# A nanobody against a carboxypeptidase regulatory-like domain

The surface covered by this nanobody was a stretch of β-strands and adjoining loops on a carboxypeptidase regulatory-like domain-containing protein from Sphingobacteriaceae. It offered a polar area of aspartates and serines beside a hydrophobic patch of methionine, isoleucine and tryptophan. Nothing was assayed: all structures and effects on binding were a model's predictions.

Target: MIGIGAVLHEEISDYYIIPEIPFLLEERIEENIRHTELELLVTDSETGRAISNAMISLDSINRTAVCDDHGKVIIKEVITGDLILDVIVWGYKASSTEVFLSAWDRNTRHIKMIRNC

Starting nanobody: QVQLVESGGGLVQAGGSLRLSCAVSGRNFSNYLMGWFRQAPGKEREFVATIRLSDGSTLYADSVKGRFTISRDTAKNMVFLQMNSLKIEDTALYYCAVTMDLGGTLYLYEEFVLYWGQGTQVTVSS

A model of the two together, with the target as the first chain:
């Protein structure tokens, strides 16, 4: 605290104008919430069975992944916000879905794939 | 609202040339594959050519190697197919397509295509 004498009591407004603390706090907060995890489950829309080895792309951030034997994958350190999620796997129509990822919520998405007839 | 719009088709005599264009709107693809398929009347749609958007690598069906050239203009979000030495057998509806890059092959699997164009007709006459 910078305070000197009675004239400086008028400089209580100086507390009021310490703009850098809110800026530093805001920058630190934005840095902490910019990334999240995305957990995906990919299943057959008719049977509900997991689809192994489905291939995932988040093109807007140049990320790819492959589902495990349980139809699941966790994609770590994904930027928050709106993304387009593309999914391909043999036997199914290619899927393109818009998703919104939040830093404050668990980001779990369930993709139900439609078979090629 | 992703759209792939083909243009440049038409009627041409055997031995002639055409250049097809595919304009992409509604989305920018960066590390995806784009390319061309064609479908003659009564035939299944077949692969023609691929370009990897990230580095310009190409792959061609054997039937068009040496005659067709695929290229890209990333600034204009366009892909092109230069078709030279056209044969009657090249007569088909030509489709632009996009799919994700799987890292291994440049072959475009029809099953994995995310978006198709409407097609542009190429007719080669004797």
């Amino acid at each position: 605290m910078i305070g000197i004498g009675a004239v400086l009591h008028e400089e209580i407004s100086d507390y009021y104008i310490i703009p850098e603390i809110p800026f530093l706090l805001e920058e630190r907060i934005e840095e902490n919430i910019r990334h999240t995890e995305l957990e995906l489950l990919v299943t057959d829309s008719e049977t509900g069975r997991a689809i192994s080895n489905a291939m995932i792309s988040l093109d807007s951030i140049n990320r790819t992944a492959v589902c495990d034997d349980h139809g699941k994958v966790i994609i770590k350190e994904v930027i928050t916000g709106d993304l387009i999620l593309d999914v391909i796997v043999w036997g199914y129509k290619a899927s393109s879905t818009e998703v919104f990822l939040s830093a404050w919520d668990r980001n779990t998405r369930h993709i139900k794939m439609i078979r090629n007839c | 609202q992703v759209q792939l719009v083909e243009s440049g088709g038409g009627l041409v005599q055997a031995g002639g040339s055409l250049r097809l264009s595919c304009a992409v709107s509604g989305r920018n693809f960066s590390n995806y594959l784009m390319g061309w398929f064609r479908q003659a009347p009564g035939k299944e749609r077949e692969f023609v050519a691929t370009i990897r958007l990230s580095d310009g690598s190409t792959l061609y069906a054997d039937s068009v190697k040496g005659r067709f050239t695929i290229s890209r203009d990333t600034a204009k979000n366009m892909v092109f197919l230069q078709m030279n030495s056209l044969k009657i057998e090249d007569t088909a509806l030509y489709y632009c397509a996009v799919t994700m890059d799987l890292g291994g092959t440049l072959y475009l699997y029809e099953e994995f295509v995310l978006y198709w164009g409407q097609g542009t007709q190429v007719t080669v006459s004797s």

Numbering runs sequentially along each chain and follows no antibody scheme. In the starting model, the binder's CDR1 met the target's Ser57, Asp59, Asn62, Ile84 and Asp86, while CDR3 spread over the target's Met55, Ile88, Trp90 and their neighbours. In each round, a script introduced mutations into the current lead, the best nanobody so far.

## Round 1: Arg27Gly/Ser30Asp/Phe112Leu

The binder's Arg27 formed a salt bridge with target Asp86 and lay against Ile84, its Ser30 hydrogen-bonded to target Asp59, and its Phe112 covered target Met55, Ile88, Val89 and Trp90. When Arg27Gly/Ser30Asp/Phe112Leu was introduced, predicted binding was greatly weakened, and no reliable pose emerged. Removing a positive charge and adding a negative one near two aspartates was a plausible cause, although the mutations were not separated.

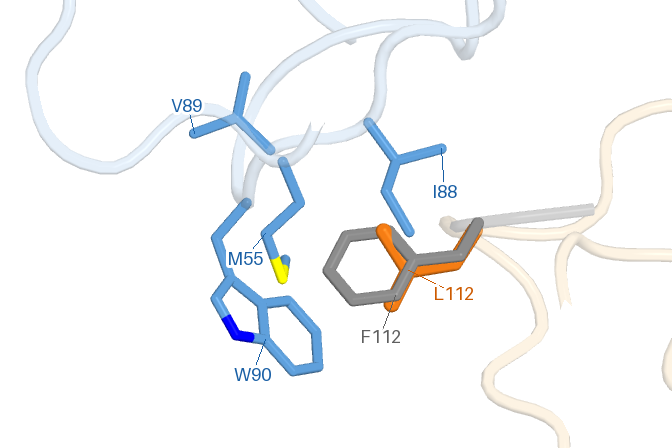
Phe112Leu is shown with the old side chain in gray, the new one in orange, and target Met55, Ile88, Val89 and Trp90 in blue. Only one of the repeated predictions is pictured each time, with dashes for its possible hydrogen bonds; the discussion ignores those that don't recur across predictions.

## Round 2: Leu114Trp/Tyr115Lys

In CDR3, Leu114 rested on target Asp86 and Ala94, and Tyr115 hydrogen-bonded to target Ser96. The Leu114Trp/Tyr115Lys variant was predicted to bind far less strongly than the current lead. It could not be placed with confidence; the indole may have crowded the strands, or lysine may have failed to replace the tyrosine's bond.

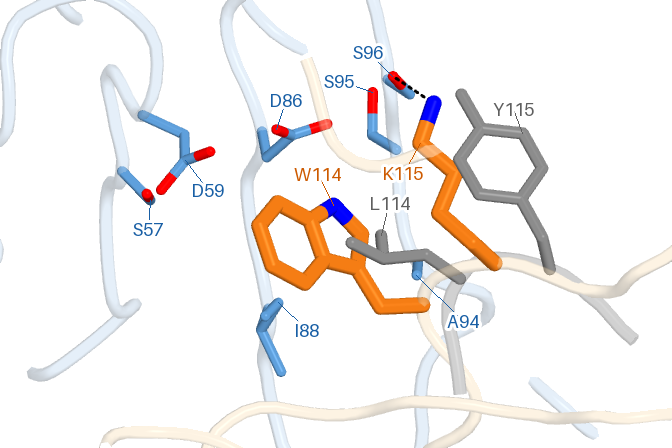
Leu114Trp/Tyr115Lys is shown with target residues including Asp86, Ala94 and Ser96.

## Round 3: Phe29Tyr/Thr99Asp

The binder's Phe29 and Thr99 only grazed target Asp59 and Ile88, respectively. Phe29Tyr/Thr99Asp left the modelled hold far looser than the current lead's, with no dependable pose. Such light contacts hardly explained the loss, though a carboxylate near a hydrophobic patch could be costly.

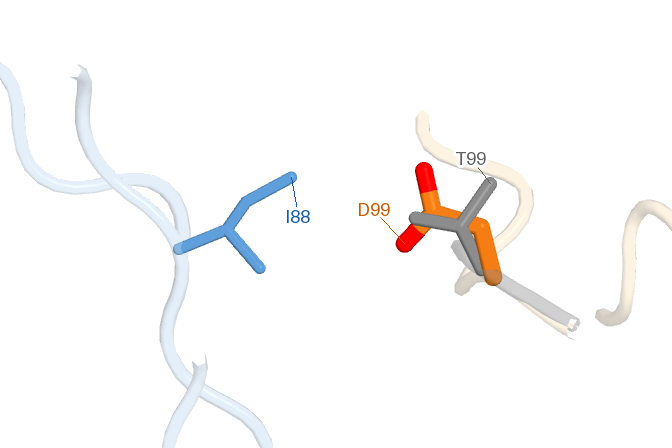
Thr99Asp is shown beside target Ile88.

## Round 4: Arg27Phe/Phe29Lys

These mutations replaced the arginine paired with target Asp86 and the phenylalanine brushing target Asp59. After Arg27Phe/Phe29Lys, the binder was expected to hold on far more loosely than the current lead. Its placement was uncertain, and a lysine two positions along apparently could not stand in for the arginine.

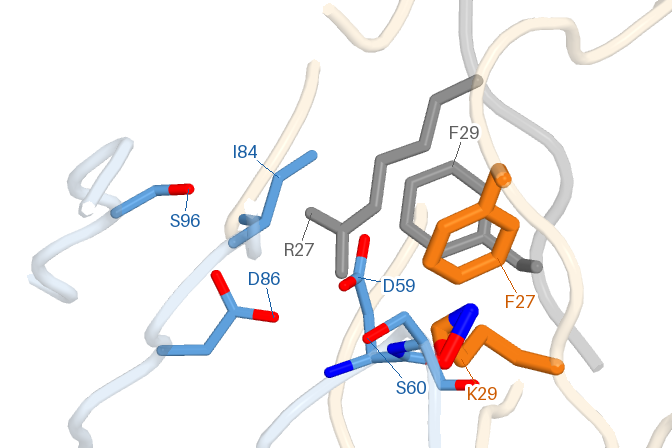
Arg27Phe/Phe29Lys is shown with target Asp59, Ser60, Ile84, Asp86 and Ser96.

## Round 5: Tyr32Phe/Leu102Ile

The binder's Tyr32 hydrogen-bonded to target Ser57 and Asp86 and lay against Asp59, while its Leu102 contacted target Met55 and Ile88. Introducing Tyr32Phe/Leu102Ile into the current lead weakened predicted binding.

The new phenylalanine scarcely reached Asp86, and the isoleucine kept only Met55. At target Asp59, binder Arg27 gained a salt bridge and binder Ser30 lost its backbone hydrogen bond. The missing tyrosine hydroxyl, which had linked two polar target residues, probably contributed to the decline.

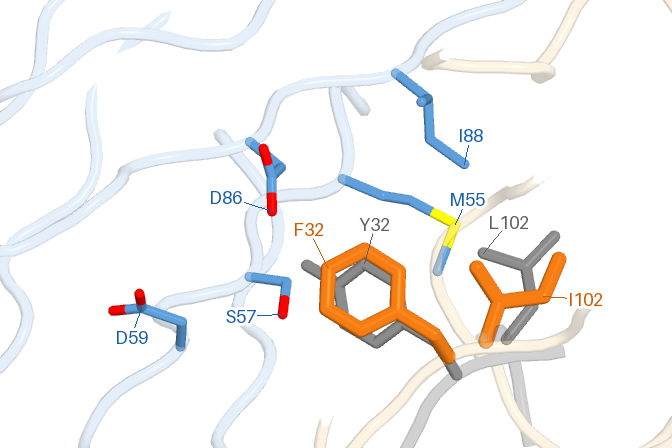
Tyr32Phe/Leu102Ile is shown with target Met55, Ser57, Asp59, Asp86 and Ile88.

## Round 6: Arg27Tyr/Tyr115Arg

This exchange involved binder Arg27, on target Ile84 and Asp86, and binder Tyr115, bonded to target Ser96. The variant was computed to bind much less strongly than the current lead and had no convincing pose. The position of the positive charge seemed to matter, since net charge was unchanged.

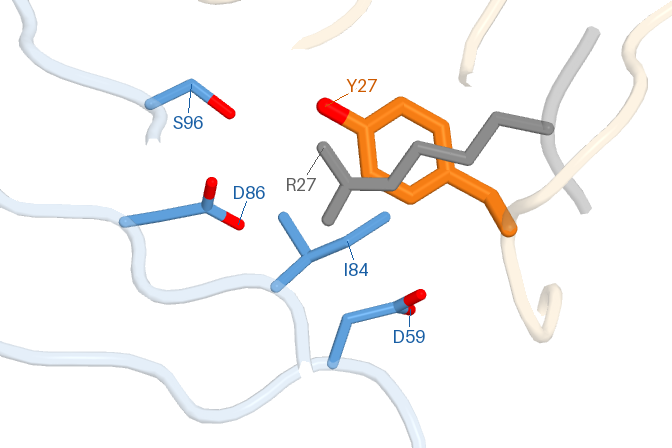
Arg27Tyr is shown with target Asp59, Ile84, Asp86 and Ser96.

## Round 7: Leu102Pro/Phe112Met

The binder's Leu102 and Phe112 shared target Met55 and Ile88, with the ring also reaching Val89 and Trp90. Leu102Pro/Phe112Met left the predicted hold tighter, and the variant became the current lead.

Proline only skimmed Met55, the new methionine retained Trp90, and binder Glu111 lost its hydrogen bonds to target Asn116 and the backbone of Gly91 and Tyr92. The contacts therefore did not explain the gain. Proline may have restrained CDR3 in a useful shape, but neither mutation was tested alone.

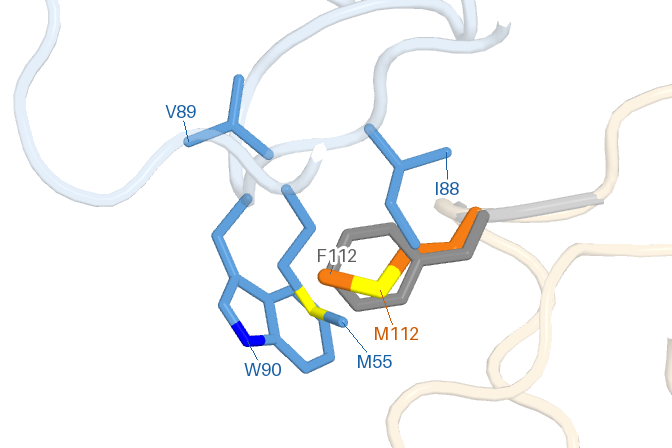
Phe112Met is shown with target Met55, Ile88, Val89 and Trp90.

## Round 8: Thr99Ser

Thr99, at the start of CDR3, made only glancing contact with target Ile88. After Thr99Ser, the binder was predicted to hold on more loosely than the current lead. Serine had no persistent target contact. The branched threonine may have supported the loop, which would also fit the result with aspartate in round 3.

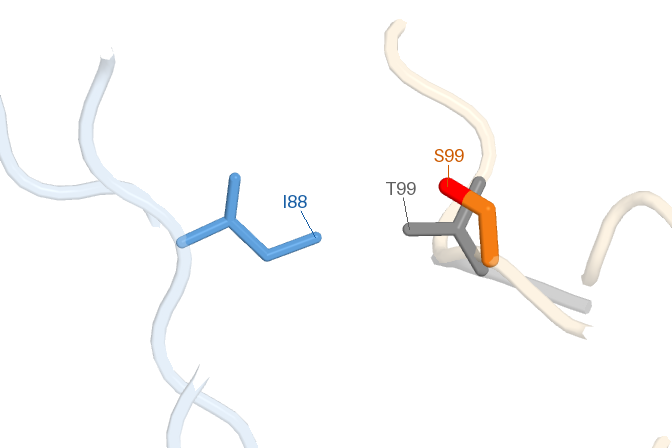
Thr99Ser is shown beside target Ile88.

## Round 9: Tyr32Glu/Pro102Leu/Leu114Tyr

The binder's Tyr32 bridged target Ser57 and Asp86, its Pro102 brushed target Met55, and its Leu114 lay on target Asp86 and Ala94. When all three mutations entered the current lead, computed binding was greatly weakened and the pose became uncertain. A glutamate between the target's Asp59 and Asp86 was the obvious suspect, though the other changes could have contributed.

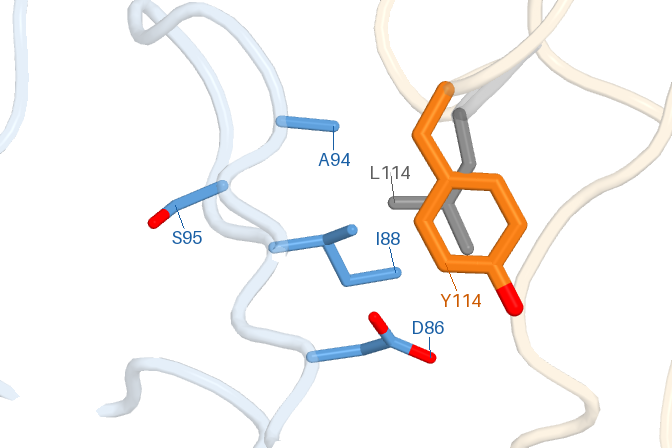
Leu114Tyr is shown with target Asp86, Ile88, Ala94 and Ser95.

## Round 10: Arg27Thr/Tyr115Glu

In this lead, binder Arg27 touched target Ile84, paired with Asp86 and, like binder Tyr115, hydrogen-bonded to target Ser96. The Arg27Thr/Tyr115Glu variant was predicted to bind far less strongly than the current lead. No reliable complex resulted, perhaps because both mutations made the binder more negative opposite an acidic surface.

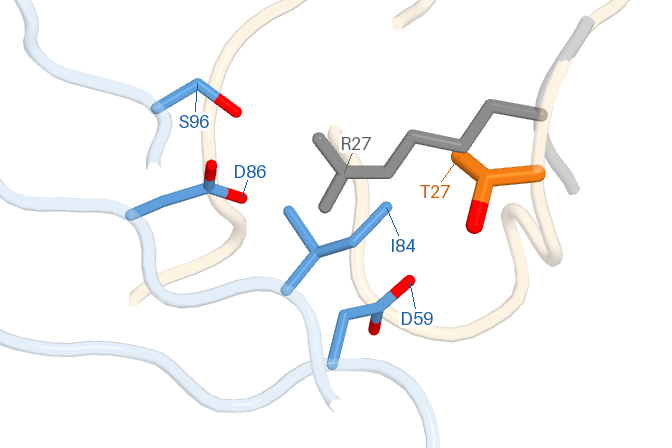
Arg27Thr is shown with target Asp59, Ile84, Asp86 and Ser96.

## Round 11: Met100Phe

The binder's Met100 sat centrally, against target Met55, Ser57, Asp86 and Ile88. Met100Phe left the modelled hold much looser than the current lead's, without a trustworthy pose. With the surrounding loops as they then stood, a rigid ring may have been harder to accommodate than flexible methionine.

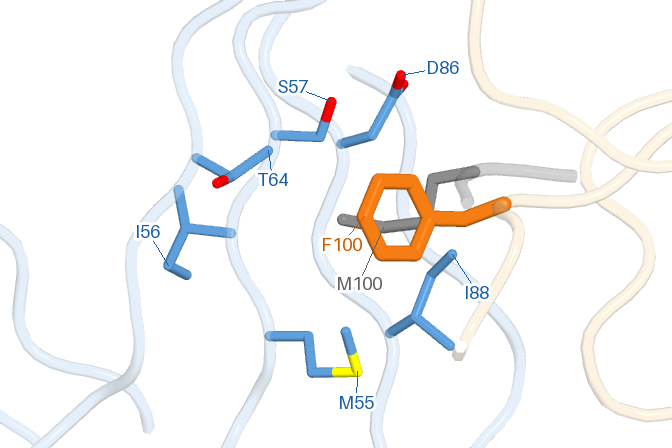
Met100Phe is shown with target Met55, Ile56, Ser57, Thr64, Asp86 and Ile88.

## Round 12: Asp101Tyr/Leu114Tyr

The binder's Asp101 hardly met target Met55, whereas its Leu114 sat against target Asp86 and Ala94. After Asp101Tyr/Leu114Tyr, the binder was expected to hold on far more loosely than the current lead. As with the earlier variants carrying an aromatic residue at binder position 114, it could not be placed reliably. Space there may be limited, although each had other mutations too.

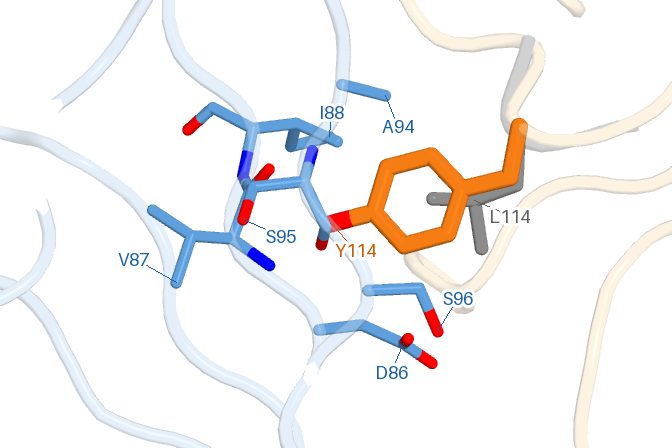
Leu114Tyr is shown with target residues including Asp86, Ile88, Ala94 and Ser96.

## Round 13: Arg27His

Here the only residue changed was binder Arg27, the partner of target Ile84, Asp86 and Ser96. When Arg27His was introduced into the current lead, predicted binding fell sharply, and no dependable pose remained. Histidine is shorter and mostly neutral, so this isolated change suggested a need for arginine's reach and charge, consistent with the glycine, phenylalanine, tyrosine and threonine variants.

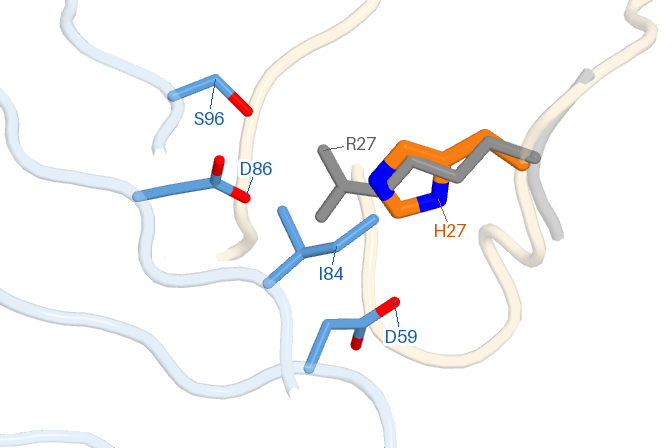
Arg27His is shown with target Asp59, Ile84, Asp86 and Ser96.

## Round 14: Leu53Gly/Val113Ile

Leu53 in CDR2 made no lasting target contact, and Val113 in CDR3 only grazed target Ala94. The Leu53Gly/Val113Ile variant was computed to bind far less strongly than the current lead.

Contacts at both positions were unchanged. However, the binder's Ser30 and Asn31 lost hydrogen bonds to target Asp59, which gained a salt bridge from binder Arg27. The effect looked indirect, possibly because the leucine had helped to brace CDR1.

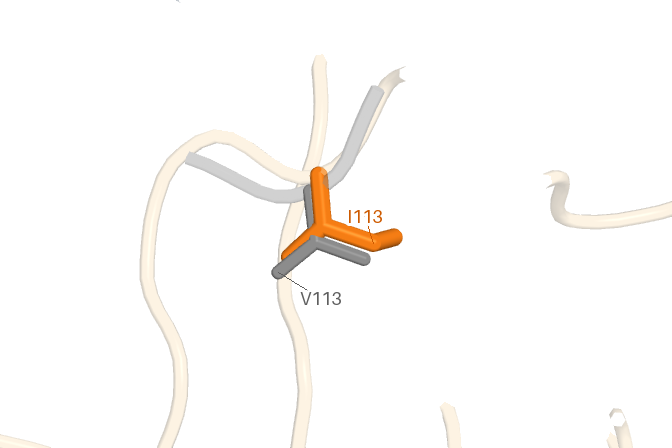
Val113Ile is shown with no target residue close enough to be drawn.

## Round 15: Asn31Gln/Tyr109Trp

The binder's Asn31 hydrogen-bonded to target Asn62 and, through its backbone, to Asp59, while binder Tyr109 leaned on target Trp90. Asn31Gln/Tyr109Trp left the predicted hold looser than the current lead's. The new tryptophan still met Trp90, but glutamine lay against Asn62 with neither hydrogen bond. Its extra methylene may have spoiled the polar geometry.

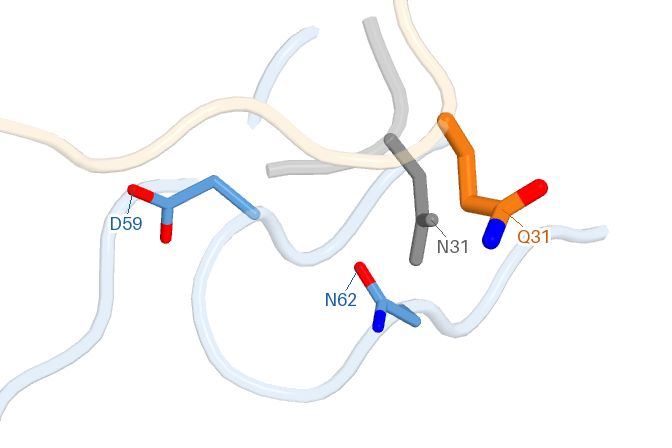
Asn31Gln is shown with target Asp59 and Asn62.

## Round 16: Glu111Asp/Met112Leu

The binder's Glu111 now only brushed target Tyr92 and Asn116, and its Met112 rested on target Trp90. After Glu111Asp/Met112Leu, the binder was predicted to hold on more tightly than the current lead, and both mutations were carried forward.

Both new side chains contacted Trp90, and the leucine also reached target Ile88, although binder Ser30 lost its side-chain bond to target Asp59. A closer fit on the hydrophobic patch was a likely reason. Leucine could evidently be accommodated here, which cast more suspicion on the CDR1 mutations of round 1.

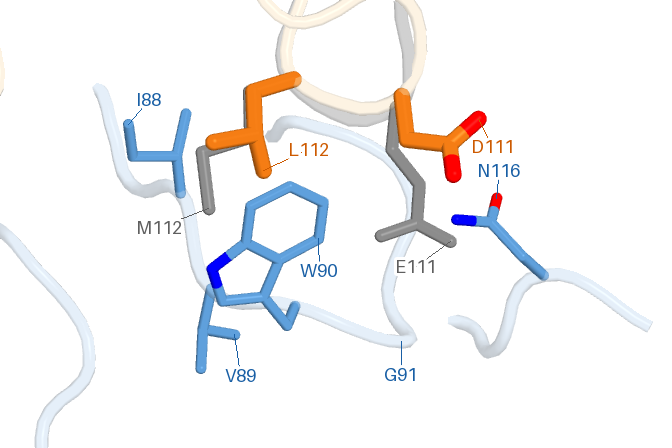
Glu111Asp/Met112Leu is shown with target Ile88, Val89, Trp90, Gly91 and Asn116.

## Round 17: Val113Ile

Binder Val113, in marginal contact with target Ala94, was now mutated alone. Introducing Val113Ile improved predicted binding, and this variant became the current lead. Isoleucine touched Ala94 just as lightly, so the contacts offered no explanation. The result pointed to Leu53Gly as the liability in round 14, although the background had since changed.

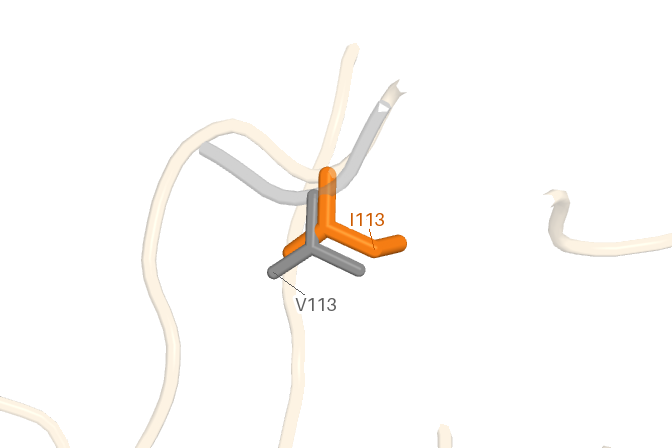
Val113Ile is shown alone, with no target residue near enough to be drawn.

## Round 18: Asn28Thr/Ser30Tyr/Met100Phe

The binder's Asn28 grazed target Asp59, to which its Ser30 made a backbone hydrogen bond. Its Met100 lay on target Met55, Ser57, Asp86, Val87 and Ile88. The Asn28Thr/Ser30Tyr/Met100Phe variant was predicted to bind more strongly than the current lead and replaced it.

The threonine remained marginal, while the tyrosine kept the backbone bond and added packing against target Asp59 and Ser60. The phenylalanine kept most of methionine's partners, exchanging target Val87 for Ile56. Binder Pro102 gained target Thr64 and Val66, binder Leu112 gained target Met55, and binder Arg27 lost its bond to target Ser96.

Met100Phe alone had been strongly disfavoured in round 11, so its effect seemed to depend on context. Either the accompanying CDR1 mutations or the intervening CDR3 changes may have let the ring settle.

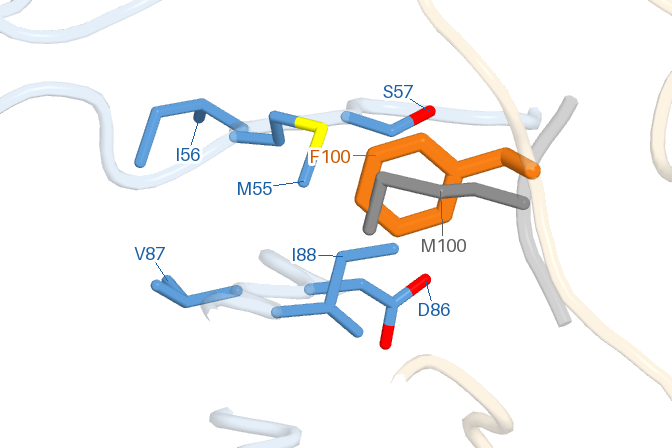
Met100Phe is shown with target Met55, Ile56, Ser57, Asp86, Val87 and Ile88.

## The design with Asn28Thr/Ser30Tyr/Met100Phe/Leu102Pro/Glu111Asp/Phe112Leu/Val113Ile

The lead from round 18 was the best overall. It had a confidently modelled interface and was predicted to bind far better than the starting nanobody.

Final nanobody: QVQLVESGGGLVQAGGSLRLSCAVSGRTFYNYLMGWFRQAPGKEREFVATIRLSDGSTLYADSVKGRFTISRDTAKNMVFLQMNSLKIEDTALYYCAVTFDPGGTLYLYEDLILYWGQGTQVTVSS

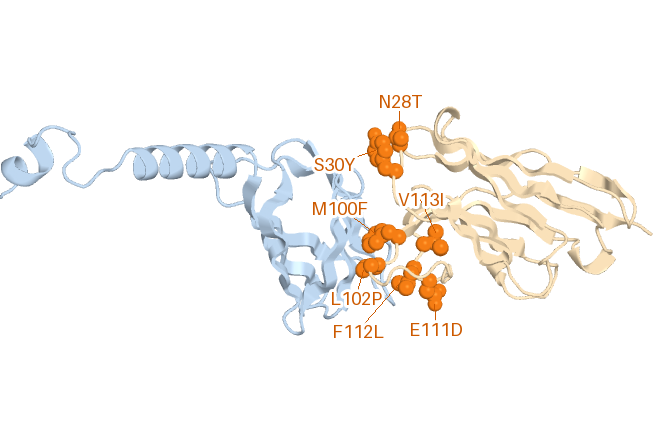
The whole final complex is shown with the target in pale blue, the binder in pale orange, and side chains that differ from the start as orange spheres.

## What this target wants from a binder

Opposite the target's acidic area, the predictions favoured a precise polar CDR1: Arg27 paired with target Asp86, Tyr32 hydrogen-bonded to target Ser57 and Asp86, and the backbones of Tyr30 and Asn31 bonded to target Asp59. The case for the arginine was the clearest, since every variant lacking it fared far worse.

Over the target's Met55, Ile88 and Trp90, they favoured a largely hydrophobic CDR3, with proline at 102, tyrosine at 109, leucine at 112 beside a short aspartate at 111, and isoleucine at 113. Binder position 100 took methionine, or phenylalanine in the final background. The binder's Leu114 on target Asp86 and its Tyr115 bonded to target Ser96 completed the interface.

The predictions disfavoured variants with new acidic residues in CDR1, aromatic residues at binder position 114 or charges at 115, though these were only tested alongside other mutations. They also argued against trimming the binder's Thr99 and probably its Leu53, which made little or no target contact but may have kept the binding loops in shape.